# Reading a Nanobody Interface, One Substitution at a Time

The target is a Toprim domain-containing protein from Archaea.

Target sequence: MDPKETLETLNEIMDEMDKASRIMPIIVEGLKDRMALRSLGINGHIIVLNDGDTILGTCEKLAREWSAVIIFTDWDQKGGELAHALMDAMRSMEISYDSEYRANISALVKKDVKDVEGLPSLMRRMRMLSGGGRAVF

Starting nanobody, numbered sequentially along the chain: EVQLVESGGGQVETGGSLRLSCQASGSVSSIAFMAWFRQRPGKEREFVATIVYRIGGPTYGSSVKGRFTISRDNAKSTVYLQMNSLKPEDTAVYYCYALAGSNESWGQGTQVTVSS

Predicted structure:
Amino acid sequence: MDPKETLETLNEIMDEMDKASRIMPIIVEGLKDRMALRSLGINGHIIVLNDGDTILGTCEKLAREWSAVIIFTDWDQKGGELAHALMDAMRSMEISYDSEYRANISALVKKDVKDVEGLPSLMRRMRMLSGGGRAVF
Amino acid sequence: EVQLVESGGGQVETGGSLRLSCQASGSVSSIAFMAWFRQRPGKEREFVATIVYRIGGPTYGSSVKGRFTISRDNAKSTVYLQMNSLKPEDTAVYYCYALAGSNESWGQGTQVTVSS
Repeated sequence: MDPKETLETLNEIMDEMDKASRIMPIIVEGLKDRMALRSLGINGHIIVLNDGDTILGTCEKLAREWSAVIIFTDWDQKGGELAHALMDAMRSMEISYDSEYRANISALVKKDVKDVEGLPSLMRRMRMLSGGGRAVF
Repeated sequence: EVQLVESGGGQVETGGSLRLSCQASGSVSSIAFMAWFRQRPGKEREFVATIVYRIGGPTYGSSVKGRFTISRDNAKSTVYLQMNSLKPEDTAVYYCYALAGSNESWGQGTQVTVSS
């Protein structure tokens, strides 16, 4: 897939995820990941995992307010293990989760970037390489 | 594109029940989720319930949890909102919503009025 088609697909996934995040939160690993998603136009609910909480404690807090979440941890080994641990805990607590946004974006970008924080820079580079419309800074 | 048609609204006494329906047509295979929102008099539109097609689980706003149930039929073209134990505070225009890819679709709305 060429950079223009990849960028178009990424933008479509981001647009859908933004709208979904208005009714179910996106779970990310750190503040910089939330900032990265905000810069890409994700304006819904984003929850940053707290280092001080266990996985089960985090899920208990989520369950008080939410019945469904979007898991969006990094694509490195740690992020994958964390996603798996969250999914296991959520199944045991009957919290529904979506992992498809993470999987679909990973398939497009994982050879170039390993974390959510890196997405804005990658997408800017793809925009420049594709010769698309000028970015507005 | 997805077109949405709501039905089932009306007037009911406190403690009563109503069942709303939303029939989707058009590009229904691309729907990621369907939801109900409502706009109470003088208030902004607020989330009521959703059913997310990929994960199958319903989600509810805190003010309706335990009283309202969202469901869909086996054909996946229609969602329902069963509203039990209705209160005057539930009086609103109820809107059906669908997200299909990046496209949002809204129904025309159906009035629910709960009298004392």

The structures and binding outcomes discussed here are all computed, not measured, and only experiments could confirm them.

## 1. F33W

Phe33 sits in the binder's CDR1, where it rests against Ala20 and Ile23 on a helix of the target. F33W exchanges one aromatic side chain for a larger one. Would this variant bind the target less well than the template, which for now is the starting design?

Yes, it is predicted to bind less well, so Phe33 stays. The model finds no reliable placement for Trp33 against the target. A likely reason is size: the bulkier ring may not fit where Phe33 did.

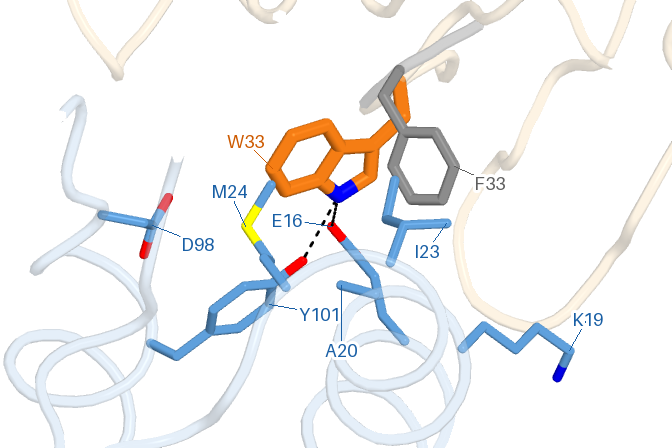
Close-up of F33W, with the old side chain in gray, the new one in orange and target residues in blue, including Ala20 and Ile23. Here and below, any dashes link polar atoms that lie close in one sampled model; the description keeps to bonds found in a majority of the models.

## 2. A32Y with P58L

Next door in CDR1, the binder's Ala32 only grazes the target's Glu16. In CDR2, Pro58 makes similarly slight contact with Ser67, in a target loop. This variant changes both, through A32Y and P58L. What does the pair do to binding?

It is predicted to improve it, and both substitutions enter the template. Tyr32 now lies against Glu16, Ala20, Asp98 and Tyr101 of the target, and hydrogen-bonds to Asp98. Leu58 gains a hydrogen bond from its backbone to Ser67, while the binder's Val52 loses its contact with Met24. Tyrosine probably helps by being both large and polar, but the two changes come together, so neither can claim the gain.

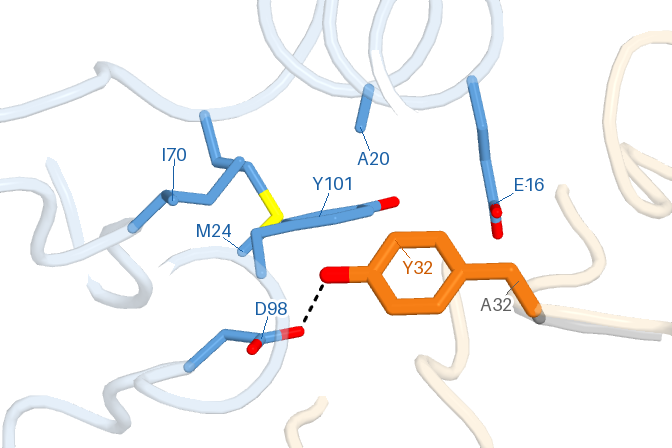
Close-up of A32Y, with target residues including Glu16, Ala20, Asp98 and Tyr101.

## 3. G57A

Gly57, also in CDR2, has no side chain to offer and comes only marginally near the target's Ser96. G57A adds a single methyl group. Is the variant an improvement or a regression over the template?

An improvement, and by prediction a large one, so Ala57 joins the template. Yet the new contacts are still faint, with Ser96 and now Ala68, both in target strands. They do not explain a gain of this size, and the cause remains open.

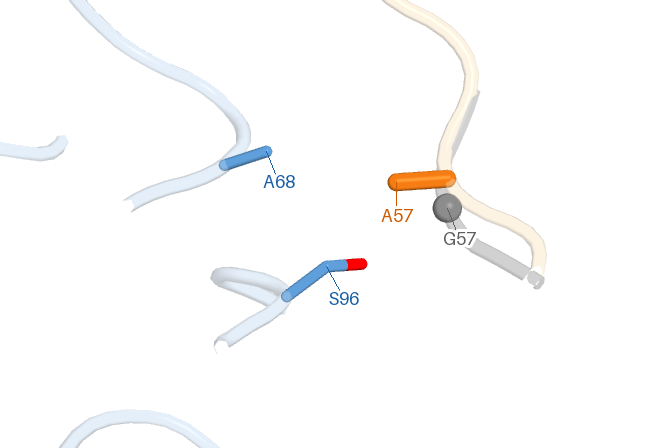
Close-up of G57A, with the target's Ala68 and Ser96.

## 4. Y32R

Back to Tyr32, which now touches Glu16, Ala20, Asp98 and Tyr101 and hydrogen-bonds to Asp98. The target is acidic here, so a positive charge sounds attractive. Should Y32R go into an affinity-maturation round?

No; it is predicted to weaken binding severely, and the template keeps Tyr32. Arg32 does form a salt bridge with Glu16, but its contacts with Ala20, Asp98 and Tyr101 disappear. Elsewhere, Val52 regains Met24, and Gly101 loses its backbone hydrogen bond to Glu16. One new charge pair apparently does not repay the loss of tyrosine's wider contact.

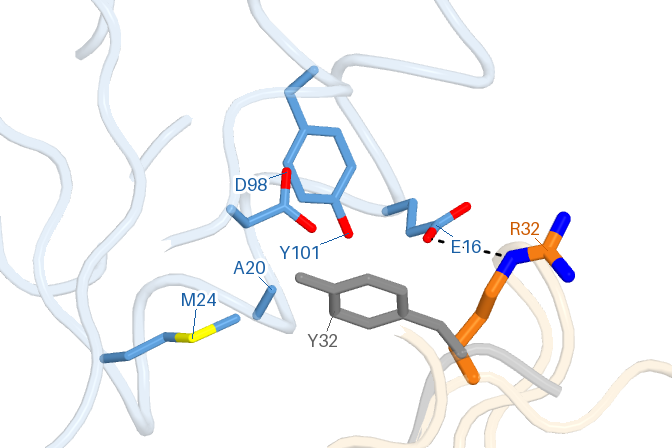
Close-up of Y32R, with target residues including Glu16, Ala20, Asp98 and Tyr101.

## 5. G101V with E104L

Two CDR3 residues change at once. The binder's Gly101 gives a backbone hydrogen bond to the target's Glu16, and Glu104 sits against Lys19, its opposite in charge. G101V adds bulk, and E104L removes a negative charge. Does this variant bind less well than the template?

Yes, far less well by prediction, and neither substitution is kept. The model cannot settle either new side chain at the interface. Losing the negative charge opposite Lys19 may contribute, but this pair cannot show how much of the harm belongs to each change.

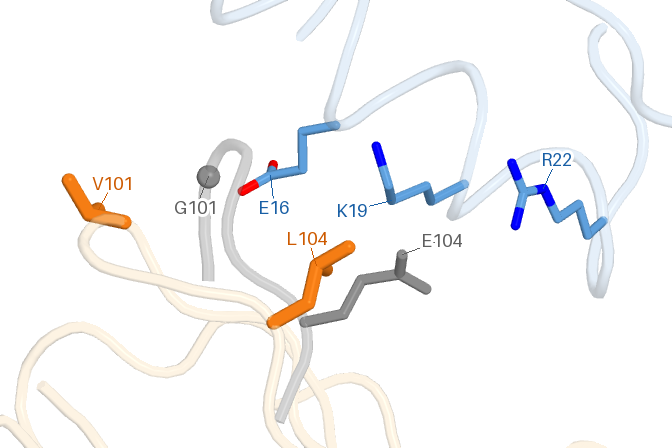
Close-up of E104L and G101V, laid onto the earlier design's pose, with the target's Glu16, Lys19 and Arg22.

## 6. Y32D with L99E

Here the binder gains two acids. Y32D replaces the tyrosine that reaches Glu16, Ala20, Asp98 and Tyr101. L99E replaces a CDR3 leucine that lies against Glu16 and Lys19. How does this change binding to the target?

It is predicted to erode it badly, and the template stands. Neither acid gets a dependable position in the model. Repulsion is a reasonable suspect, since the target's Glu16 lies near both positions and Asp98 near position 32. Lys19 might have welcomed Glu99, but evidently that is not enough to rescue the pair.

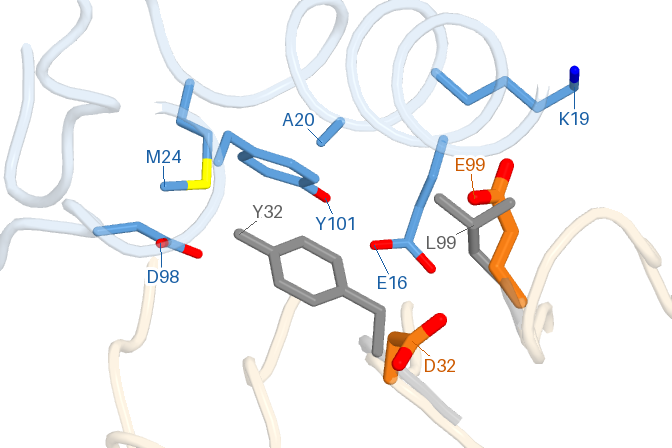
Close-up of Y32D and L99E, laid onto the earlier design's pose, with target residues including Glu16, Lys19 and Asp98.

## 7. L99H with E104H

Leu99 touches the target's Glu16 and Lys19, and Glu104 touches Lys19 as well. Now both become histidine, through L99H and E104H. Measured against the template, is that progress or a step back?

A step back, and a large one by prediction, so Leu99 and Glu104 remain. Again the model offers no trustworthy arrangement for the new side chains. The variant gives up a greasy side chain and a negative charge near Lys19, and either loss could matter. The pair does not separate them.

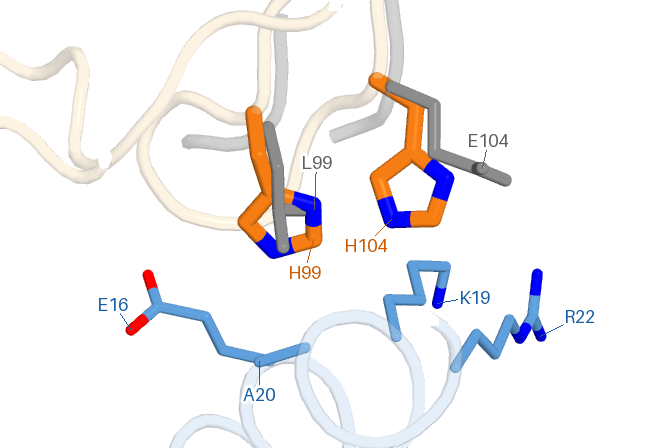
Close-up of L99H and E104H, laid onto the earlier design's pose, with the target's Glu16, Lys19, Ala20 and Arg22.

## 8. T50Y

Thr50 in CDR2 is a small residue that touches the target's Ile23. T50Y puts a large aromatic ring there. Is it worth taking into affinity maturation?

No; predicted binding gets worse, and Thr50 stays. Tyr50 still meets Ile23, but gains no other contact, and Leu58 loses its backbone hydrogen bond to Ser67. The extra bulk may be disturbing its surroundings without earning anything in return.

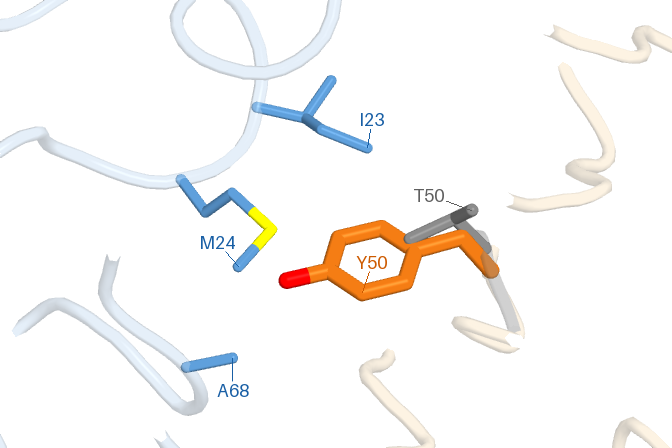
Close-up of T50Y, with the target's Ile23, Met24 and Ala68.

## 9. Y32A with F33L

Two CDR1 neighbors shrink together. Y32A trims the tyrosine that holds Glu16, Ala20, Asp98 and Tyr101, and F33L trims the phenylalanine resting on Ala20 and Ile23. Should we expect weaker binding than the template's?

Yes, the prediction is weaker binding, and both changes are dropped. Leu33 keeps both of its predecessor's contacts, while Ala32 keeps only Glu16. Val52 picks up Met24 again. The contacts point toward the lost tyrosine as the likelier problem, though the pairing leaves that unproven.

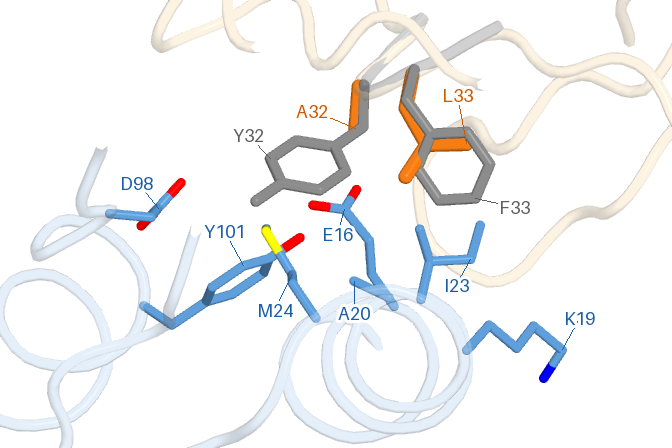
Close-up of Y32A and F33L, with target residues including Glu16, Ala20, Ile23 and Asp98.

## 10. A100K

Ala100, in CDR3, lies at the edge of the interface and only just reaches the target's Glu16. A100K introduces a long, positively charged side chain. What happens to binding?

It is predicted to strengthen, and Lys100 enters the template. The modelled contact with Glu16 is as light as before, with no salt bridge. Attraction between opposite charges over a longer distance could help, but the contacts themselves do not demonstrate it.

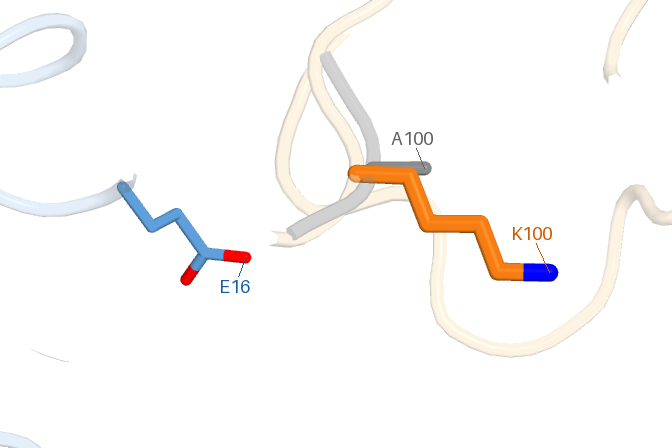
Close-up of A100K, with the target's Glu16.

## 11. V52I with S102A

Val52 in CDR2 makes slight contact with the target's Met24. Ser102 in CDR3 touches Asp15 and hydrogen-bonds to it. V52I adds a little grease, and S102A removes a hydroxyl. Better or worse than the template?

Worse, according to the prediction, so neither is adopted. Ile52 does sit more firmly against Met24, and Ala102 still touches Asp15 but without the hydrogen bond. The binder's Arg54 even gains a salt bridge with Glu16 and a hydrogen bond to Tyr101. With gains and losses mixed, the contacts do not say which substitution does the harm.

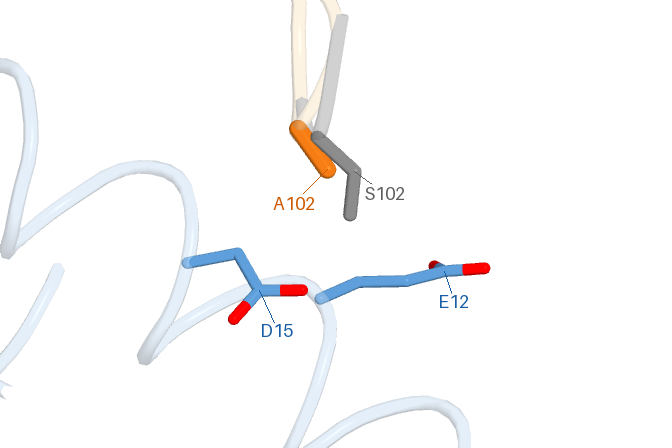
Close-up of S102A, with the target's Glu12 and Asp15.

## 12. L99Y

Leu99 now touches Glu16, Lys19 and Ala20 on the target helix. L99Y tests this position alone, with a larger side chain that can also hydrogen-bond. Would you advance it to affinity maturation?

No; the predicted loss is large, and Leu99 is retained. That may surprise you, because Tyr99 hydrogen-bonds to the backbone of Asp15 and still touches Glu16 and Lys19. Arg54 and Glu104 also gain salt bridges, with Glu16 and Lys19 respectively, and Tyr32 reaches Met24. But Tyr32 loses its packing against Asp98, Phe33 loses Ala20, and Ile55 loses Ser96. The larger side chain probably displaces its neighbors.

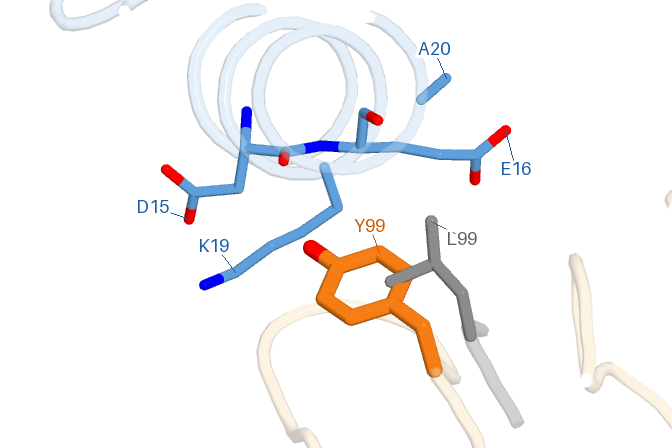
Close-up of L99Y, with the target's Asp15, Glu16, Lys19 and Ala20.

## 13. F33L with S102A

Two substitutions return in a new combination. Phe33 rests on Ala20 and Ile23, and Ser102 touches and hydrogen-bonds to Asp15. F33L and S102A make both side chains smaller. Does the variant fall short of the template?

No, it is predicted to bind better, and both changes are adopted. Leu33 keeps Ile23 but gives up Ala20, and Ala102 keeps its contact with Asp15 without the hydrogen bond. On paper the interface has lost contacts, so they do not explain the gain, nor can it be assigned to one substitution.

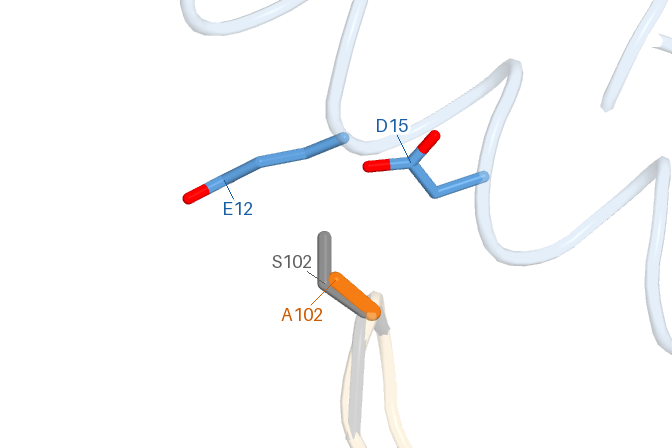
Close-up of S102A, with the target's Glu12 and Asp15.

## 14. Y32I

Tyr32 still spans Glu16, Ala20, Asp98 and Tyr101, with its hydrogen bond to Asp98. Y32I keeps a fair-sized greasy side chain but removes the ring and the hydroxyl. What is the effect on binding?

Predicted binding drops sharply, and Tyr32 stays. Ile32 touches only Glu16. Leu99 also loses Glu16, as does Gly101's backbone hydrogen bond. Arg54 gains a salt bridge with Glu16, and Thr59 a contact with Ala68, without making up the difference. Grease alone seems a poor substitute for an aromatic, polar side chain here.

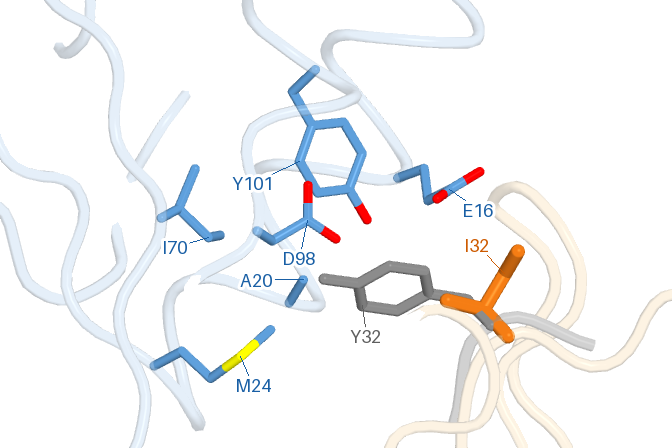
Close-up of Y32I, with target residues including Glu16, Ala20, Asp98 and Tyr101.

## 15. T59D with L99T

In CDR2, Thr59 brushes the target's Ser67 and Ala68. In CDR3, Leu99 covers Glu16, Lys19 and Ala20. T59D adds an acid that can hydrogen-bond, while L99T shortens the leucine and makes it polar. Does the variant gain or lose ground against the template?

It loses ground by prediction, and neither change is kept. Asp59 does hydrogen-bond to Ser67, through both its side chain and its backbone, and the binder's Tyr97 newly meets Ile23. Thr99, however, retains only Lys19. The reduced greasy contact at position 99 may outweigh the gains, though the two effects are not separated.

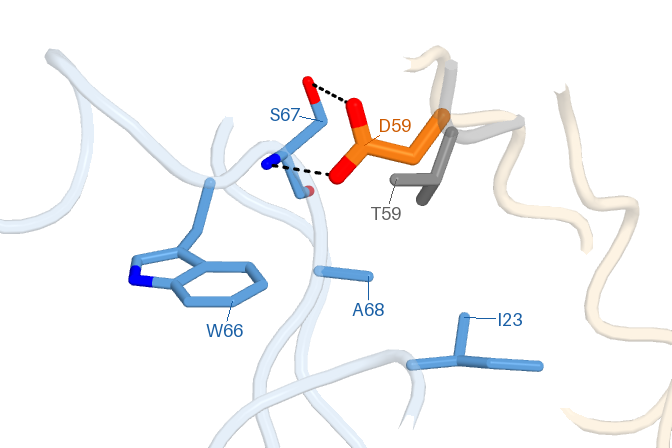
Close-up of T59D, with the target's Ile23, Trp66, Ser67 and Ala68.

## What this target wants from a binder

The best design overall is the template as it stands after F33L with S102A. It carries A32Y, F33L, G57A, P58L, A100K and S102A, and is predicted to bind far better than the starting design.

Final nanobody: EVQLVESGGGQVETGGSLRLSCQASGSVSSIYLMAWFRQRPGKEREFVATIVYRIGALTYGSSVKGRFTISRDNAKSTVYLQMNSLKPEDTAVYYCYALKGANESWGQGTQVTVSS

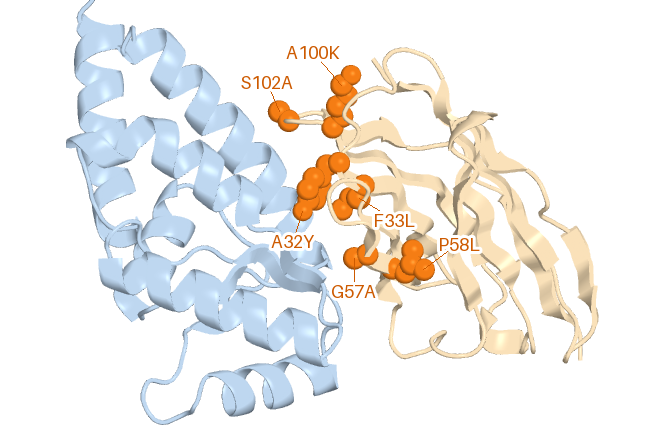
The whole final complex, with the target in pale blue, the binder in pale orange and the side chains that differ from the start as orange spheres.

The predictions favor a large, aromatic, polar side chain at position 32: tyrosine reaches Glu16, Ala20, Asp98 and Tyr101, and every replacement tried scores worse, alone or in a pair. At position 99 they favor leucine against Glu16, Lys19 and Ala20. Tyrosine fails there alone, and glutamate, histidine and threonine fail in pairs.

Around Ile23, they favor modest greasy or small side chains, with leucine at 33 and threonine at 50, and disfavor tryptophan and tyrosine respectively. Phe37 and Phe47 complete this patch but were never varied. Nor were Arg54, which pairs with Asp98, and Ile55, which covers Ser96, Tyr97 and Asp98, so their importance is inferred from contacts alone.

Keeping Glu104 opposite Lys19 and Gly101 beside Glu16 looks prudent, although both were tested only in pairs. Alanine at 57 and lysine at 100 are favored for reasons the contacts leave unclear. Above all, the predictions caution against trading broad contact for a single new hydrogen bond or salt bridge.